Side-chain swaps in a minibinder against a Haloarchaeobius Tat signal sequence

The surface this binder covers combines an acidic, glycine-containing loop with helices that expose both hydrophobic and polar side chains. It belongs to a Haloarchaeobius protein annotated as a Tat (twin-arginine translocation) pathway signal sequence. Every structure and binding verdict here comes from prediction, not measurement.

Target sequence: MPQDSSTTRRSVLAGGAAALAGLAGCLGGNQVQKSEPNQDGEGTLGELRWILEETHGMSVTSMTYSDEVVTLEYESQASDRAESRDEIGQVISSYGLIIDSGGPSTRLEAAIADRFESQAEEYHVEATWVDQWRSGEMSDALVAQRVFNTRRFPESATE

Starting 91-residue minibinder: SIKNDIKYIEKALRLILVIKRALIRKEGRVHIKGLFTQGLENVSSSLAAMVLKFISKYKNAPPSEKEKVVEKFEKKLEKLLKKLKKKYKAQ

The two are predicted to dock like this:
Amino acid sequence: MPQDSSTTRRSVLAGGAAALAGLAGCLGGNQVQKSEPNQDGEGTLGELRWILEETHGMSVTSMTYSDEVVTLEYESQASDRAESRDEIGQVISSYGLIIDSGGPSTRLEAAIADRFESQAEEYHVEATWVDQWRSGEMSDALVAQRVFNTRRFPESATE
Amino acid sequence: SIKNDIKYIEKALRLILVIKRALIRKEGRVHIKGLFTQGLENVSSSLAAMVLKFISKYKNAPPSEKEKVVEKFEKKLEKLLKKLKKKYKAQ
């Protein structure tokens, strides 16, 4: 009897097409609001946003949490490759601080806006790396290396 | 100005709350480089010197001592904040 509903779930066969297009329009309602740290409990994504904006001076244009993914968008202030790596390092260290204070240990995806021509466009932190980072199996340096290796750069196709 | 020092200290004390929670969980492995340098150009030279001294002490402390270094800095900031707020109100 409950099997009839399972045979109508062919939608999972689409291989991700339904998951991408339809949900993007709802992100406005899922914004993580900045919150000042206090003495209560565990770290939060609101505190992460506070650290990025207030401590590092980053221009965060969007931070959402949905389906166990933190999606971060910020306007870059970097003018060269080294400064861009420093910004990414600030995101990694801030996220690590929140995880270390008991915050959610999930995947983080970041998109970079206001880029110089050859700057990385996006990067991510895998959830399994977050787990290994929290447990001490993966060092800060190794996490940063893994994250830097996820950078996607613009195509340099000219003429 | 006194107002800029007060603002900086209030942010720093908030950040210290997150750091202390993290230090307890990670047994002293918390990176603070850059967390305290934003806005130092706008504070008094004495406050800037206090912050830079803390950063150096924290960096050089073994993991088992880092929580004490943070707690001492926190107490210094709290004492200074009280003094500055009193001066600011008297102005």
């Amino acid at each position: 009897m409950p099997q009839d509903s399972s045979t109508t779930r062919r939608s999972v066969l689409a291989g991700g097409a339904a998951a991408l297009a339809g949900l993007a329009g709802c992100l406005g309602g899922n914004q993580v609001q900045k919150s000042e740290p206090n003495q209560d409990g565990e770290g939060t994504l609101g505190e992460l946003r506070w650290i990025l904006e207030e401590t590092h001076g980053m221009s965060v244009t969007s931070m959402t949490y949905s389906d166990e993914v933190v999606t971060l968008e910020y306007e870059s202030q970097a003018s060269d490759r080294a400064e861009s790596r420093d910004e990414i390092g600030q995101v990694i260290s801030s996220y690590g601080l929140i995880i270390d204070s008991g915050g959610p240990s999930t995947r983080l995806e970041a998109a970079i806006a206001d880029r110089f021509e050859s700057q990385a466009e996006e990067y991510h932190v895998e959830a399994t790396w977050v787990d290994q980072w929290r447990s001490g199996e993966m060092s800060d340096a190794l996490v940063a290396q893994r994250v830097f290796n996820t950078r996607r750069f613009p195509e340099s196709a000219t003429e | 100005s006194i107002k800029n020092d007060i603002k900086y200290i209030e942010k720093a004390l908030r950040l210290i709350l997150v750091i202390k929670r993290a230090l307890i969980r990670k047994e002293g492995r918390v990176h603070i480089k850059g967390l305290f340098t934003q806005g130092l150009e706008n504070v008094s030279s004495s406050l800037a010197a206090m912050v830079l001294k803390f950063i150096s002490k924290y960096k050089n402390a073994p993991p088992s001592e880092k929580e004490k270094v943070v707690e001492k800095f926190e107490k210094k900031l709290e004492k200074l904040l009280k003094k500055l707020k009193k001066k600011y109100k008297a102005q």

The binder's first helix supplies most of the starting interface. Its L15, V18 and I19 meet target I51, P37 and L97, while its K11, R14, R21, R25 and K26 pair with target E54, E36, E47, E42 and D100, respectively. Each variant is built on and compared with the baseline, the best design so far. Swaps always refer to binder residues.

R21H and G34I, placed in the starting design, shift predicted binding very unfavorably. Binder R21 pairs with target E47 and hydrogen-bonds to the backbone of target N38 and D40, whereas binder G34 only grazes target H56. Histidine probably lacks the reach and charge to replace arginine, but the variant has no reliable pose and either swap could be responsible.

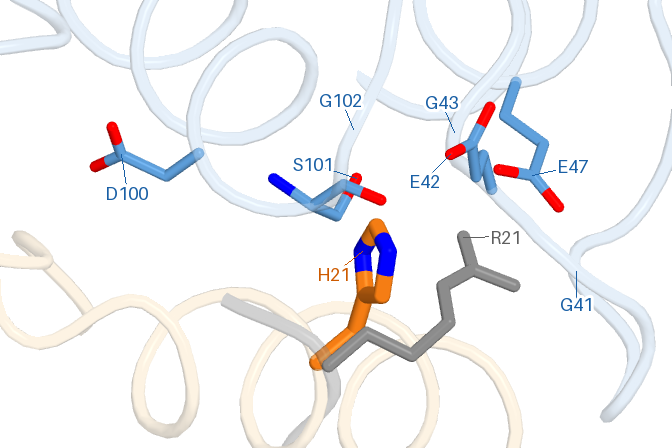
R21H overlaid on the earlier pose near target G41, E42, E47 and S101, with the old side chain gray, the new one orange and target residues blue. These views use one predicted model apiece and draw its polar contacts as dashes; the text follows the consensus of the predictions, so the two can differ.

With R14I and R21Q, modelled target engagement is greatly reduced. In the baseline, binder R14 forms a salt bridge with target E36 and rests against P37 and W50. The variant cannot be placed with confidence, though removing two positive charges beside an acidic loop is a plausible cost.

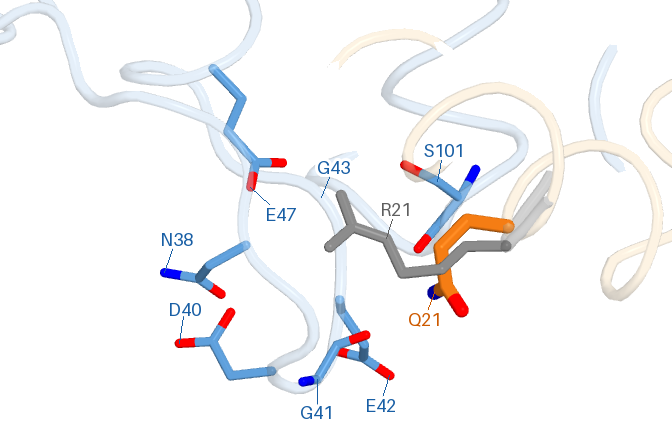
R21Q overlaid on the earlier pose, with target N38, D40, E42 and E47.

The predicted interface for R14A with L15F is worse than the baseline's. Alanine cannot make the arginine's salt bridge, and phenylalanine adds bulk where leucine meets target I51. Without a dependable pose, the cause stays open.

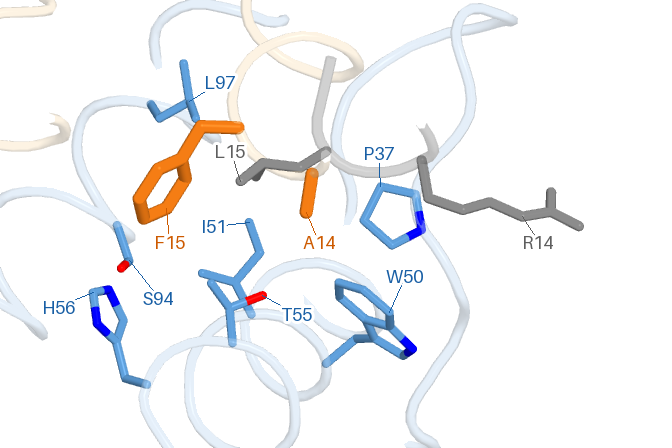
R14A and L15F beside target P37, W50, I51 and L97.

The Q38S variant is expected to bind far more avidly, and it becomes the baseline. In this binder loop, glutamine lies against target T55 and H56. Serine keeps the H56 contact and hydrogen-bonds to target H56 and Q90, while binder K11 gains a bond to the backbone of target E54. A short hydroxyl side chain seems to fit this polar site better than a long amide.

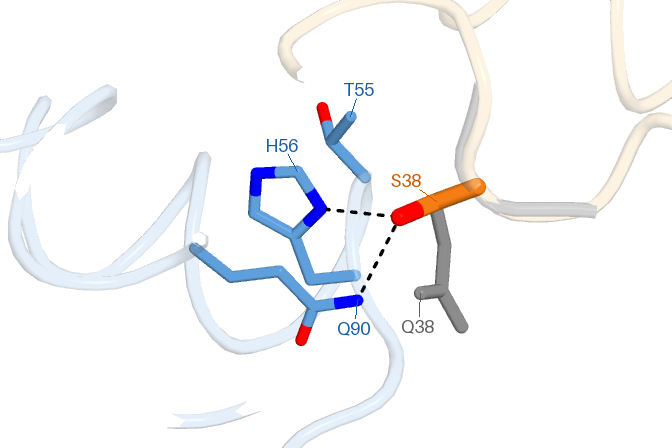
Q38S with target T55, H56 and Q90, the old binder overlaid on the new pose.

Introduce L17Y and the result is a decline in predicted binding, so leucine stays. Tyrosine retains the contacts with target N38 and Q39 and adds P37, but binder R21 loses its contact with target Q39 and its bond to the D40 backbone. In this setting the ring may disturb the nearby arginine.

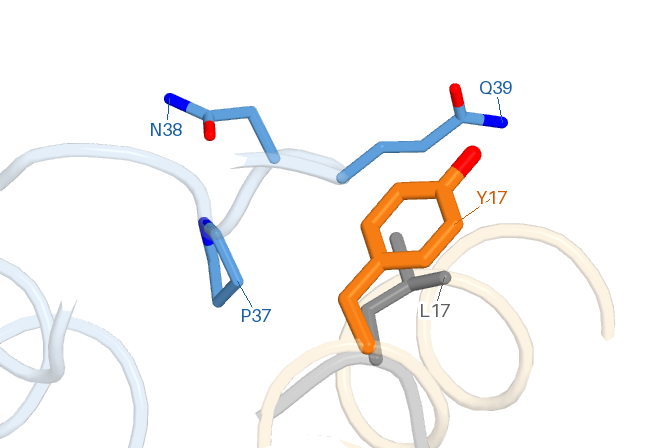
L17Y against target P37, N38 and Q39.

Computed binding deteriorates sharply after I19N and K33Y. Binder I19 touches target L97, while K33, in the binder loop, only brushes target S93. A polar amide would suit that leucine poorly, but no trustworthy pose emerges and the swaps are not tested separately.

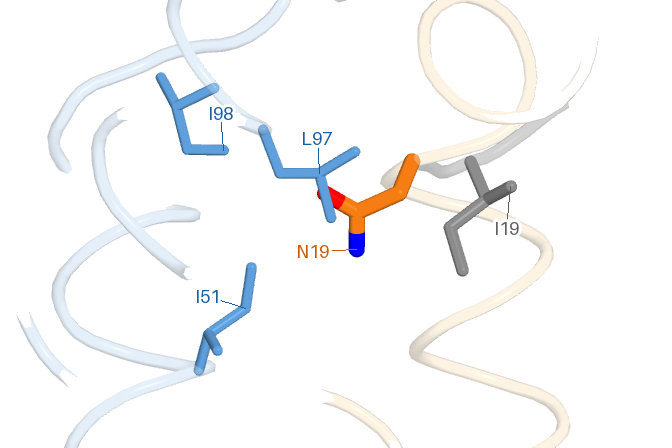
I19N overlaid on the earlier pose, near target I51, L97 and I98.

V18W and R21Y, placed in the baseline, shift predicted binding strongly for the worse. Binder V18 sits against target P37 and L97, and binder R21 links target E47 with the backbone of D40 and E42. The new placement is uncertain, but two large rings may crowd this space, and the salt bridge is forfeited.

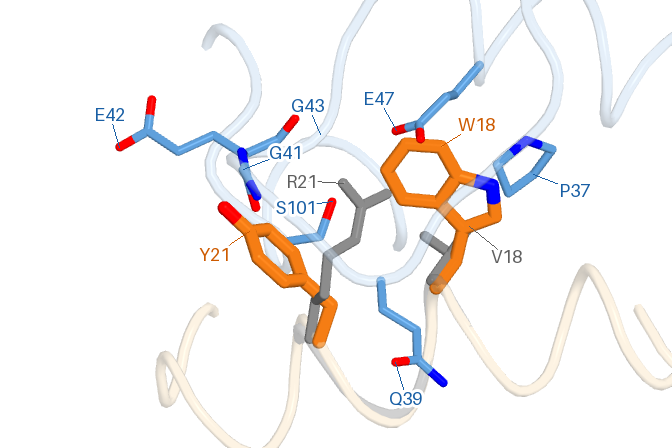
V18W and R21Y overlaid on the earlier pose, with target P37, Q39, E42 and E47.

Pairing V18W with R21K also greatly reduces modelled engagement, again with no settled pose. Keeping a positive charge at binder position 21 is therefore not enough here. Tryptophan may be too large, or lysine may be unable to reproduce arginine's spread of hydrogen bonds.

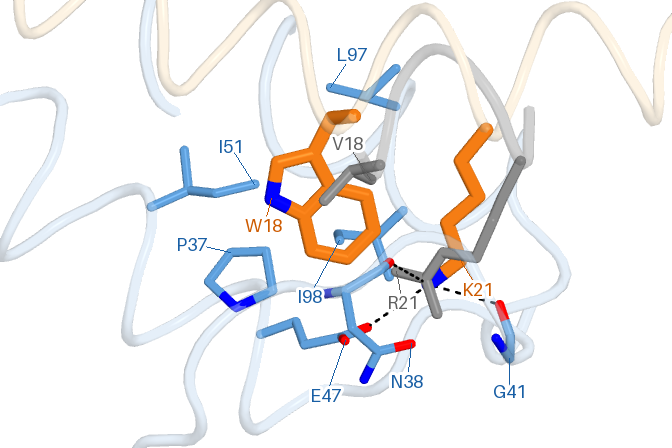
V18W and R21K among target P37, E47, I51 and L97.

The predicted interface for R21D with R25L is far worse than the baseline's. The original arginines pair with target E47 and E42. No convincing complex is modelled, but both salt bridges become impossible, and aspartate would probably be repelled by this acidic patch.

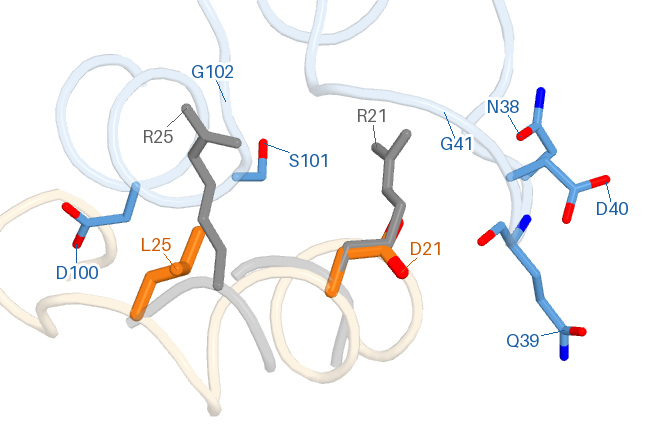
R21D and R25L overlaid on the earlier pose, near target D40, G41, S101 and G102.

The variant with A22M and S38K is expected to bind much less avidly. Methionine keeps alanine's contacts with target D100 and S101 and adds L97, and binder V30 also gains contacts. Lysine lies against target T55 and H56 without serine's bonds to H56 and Q90. Their loss may outweigh the added packing, though methionine could also be a liability.

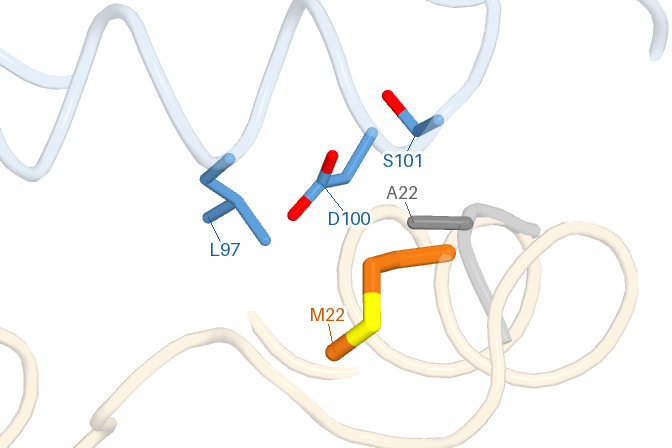
A22M beside target L97, D100 and S101.

Introduce R21H with K26W and predicted binding falls steeply. Histidine bonds to the backbone of target G41 and S101 but lacks the E47 salt bridge, while tryptophan stays on target D100 and also leans on R134. Binder R25 loses its pairing with target E42, and binder S38 its bond to target Q90. The new contacts apparently do not compensate.

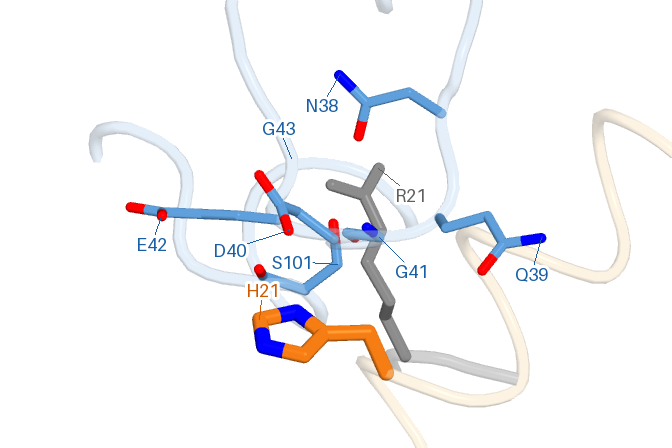
R21H with target Q39, G41, E42 and S101.

Computed binding improves after R14P, which joins Q38S in the baseline. Proline gives up the salt bridge to target E36 and the bond to the P37 backbone, and instead nestles against E36, P37 and W50. Binder K11 also loses its bond to the target E54 backbone. Proline often strains a helix, but here its compact ring may suit the target's proline and tryptophan.

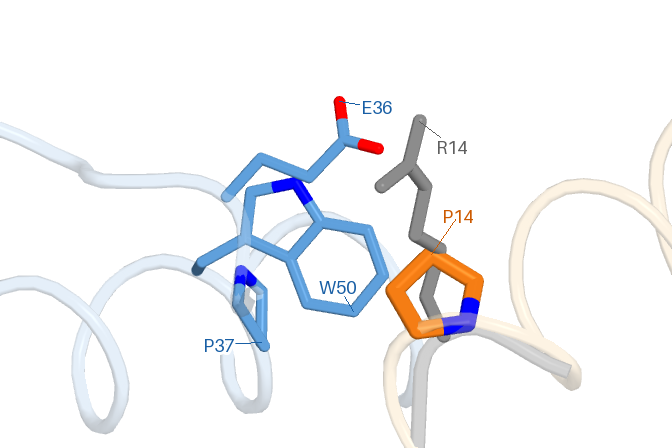
R14P against target E36, P37 and W50.

V18I, placed in this baseline, leaves predicted binding about where it was, and valine stays. Isoleucine reaches beyond target P37 and L97 to E47, I51 and I98, while binder P14 loses touch with target E36. There seems to be room for an extra methyl group, but little benefit from it.

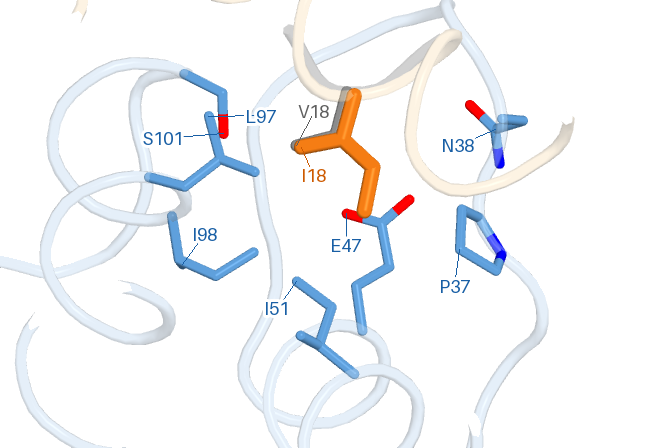
V18I among target P37, E47, I51, L97 and I98.

With L17Y and K26N, modelled engagement improves, and both swaps are carried forward. Tyrosine covers target N38 and Q39 as leucine does. Asparagine keeps the contact with target D100, bonds to its backbone, and removes a positive charge close to target R134. Relief of that repulsion is a plausible explanation, given that L17Y alone fares worse. However, that comparison predates R14P, so neither swap can take sole credit.

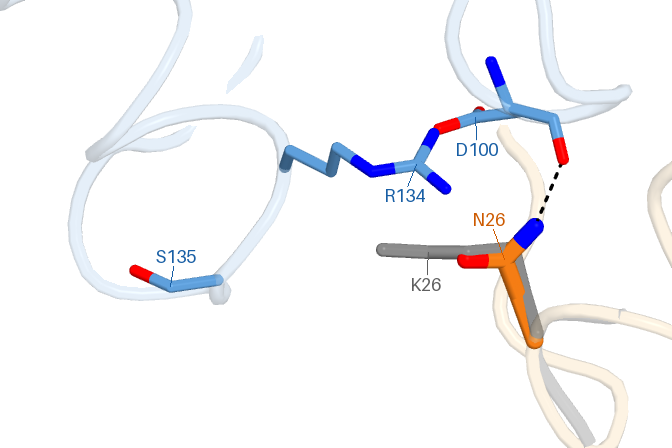
K26N beside target D100, R134 and S135.

The predicted interface for K11N with V18Y is far worse than the baseline's. Asparagine trades the salt bridge with target E54 for hydrogen bonds involving backbone at E54 and T55. Tyrosine extends into the target loop and bonds to E47 and the N38 backbone, while binder R21 loses its own bond to target N38. Competition with the arginine, the lost charge pair, or both may be responsible.

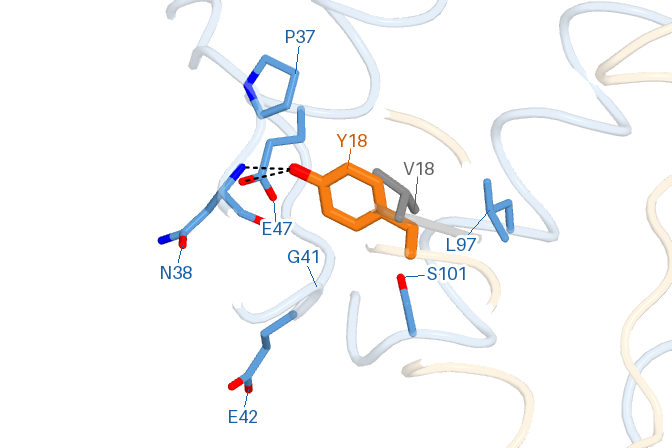
V18Y among target P37, N38, E42, E47 and L97.

Computed binding remains comparable after I19V, so the baseline keeps isoleucine. Both side chains touch target L97, and binder R21 gains a bond to the backbone of target G41. Either branched hydrophobic residue appears adequate.

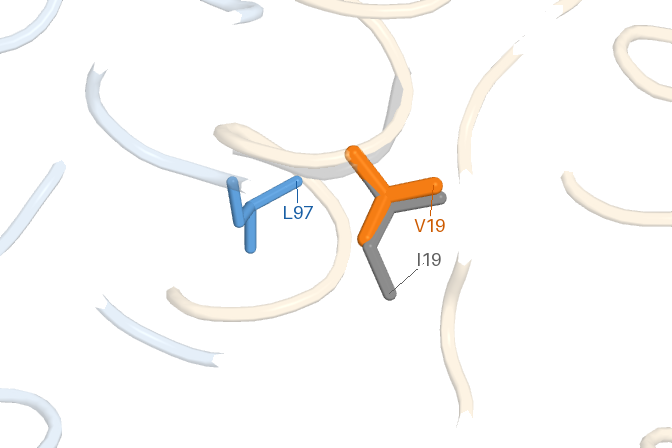
I19V next to target L97.

E67Y and K87E, placed in the baseline, shift predicted binding favorably and are kept. Both lie in the binder's third helix, with no lasting target contact before or after. Elsewhere, binder R21 exchanges packing against target Q39 and D40 for S101, binder N26 meets target R134, and binder R25 loses its salt bridge to target E42. These contacts do not explain the gain.

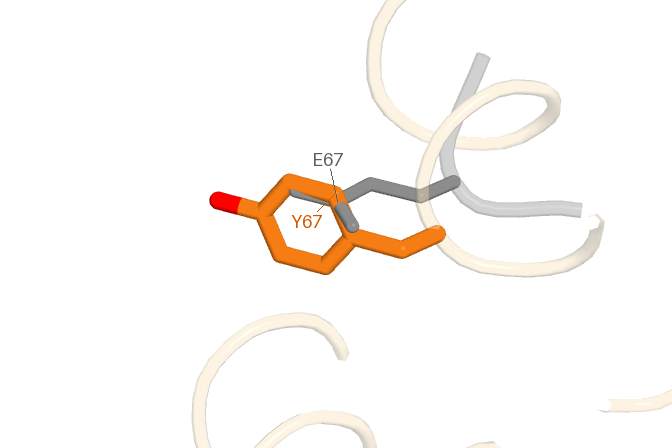
E67Y, with no target residue close enough to be drawn.

This variant is the best overall, carrying R14P, L17Y, K26N, Q38S, E67Y and K87E. It is predicted to bind far better than the start, with a confidently modelled interface.

Final sequence: SIKNDIKYIEKALPLIYVIKRALIRNEGRVHIKGLFTSGLENVSSSLAAMVLKFISKYKNAPPSEKYKVVEKFEKKLEKLLKKLKKEYKAQ

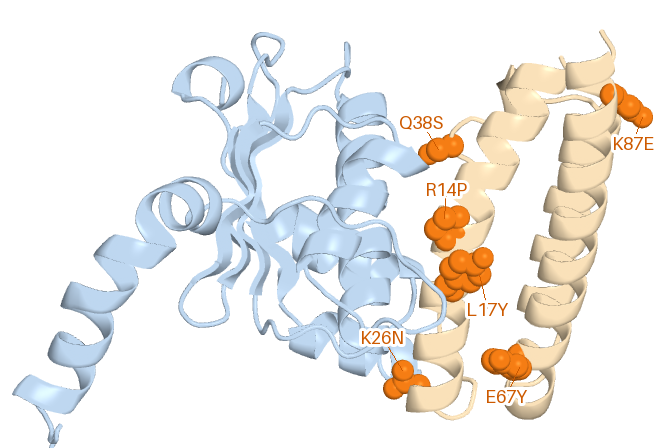
The final complex, with the target pale blue, the binder pale orange and side chains that differ from the start as orange spheres.

The predictions favor a binder helix with modest hydrophobic side chains facing target P37, I51 and L97: leucine at 15, and valine or isoleucine at 18 and 19. They favor arginine at 21, joining target E47 to the loop backbone. Every variant that replaces it fares far worse, although each carries a second swap. The clearest single preferences are serine at 38, bonding to target H56 and Q90, and proline at 14, against target P37 and W50.

Around these, the best model has binder K11 paired with target E54, and a neutral N26 between target D100 and R134. Binder loop residues H31, K33 and L35 extend the interface to target W133, D140 and L97, respectively. On the evidence of paired swaps, the changes to avoid are large aromatics at 18, a polar residue at 19, lysine at 38 and loss of the arginine at 21, even when they bring additional contacts.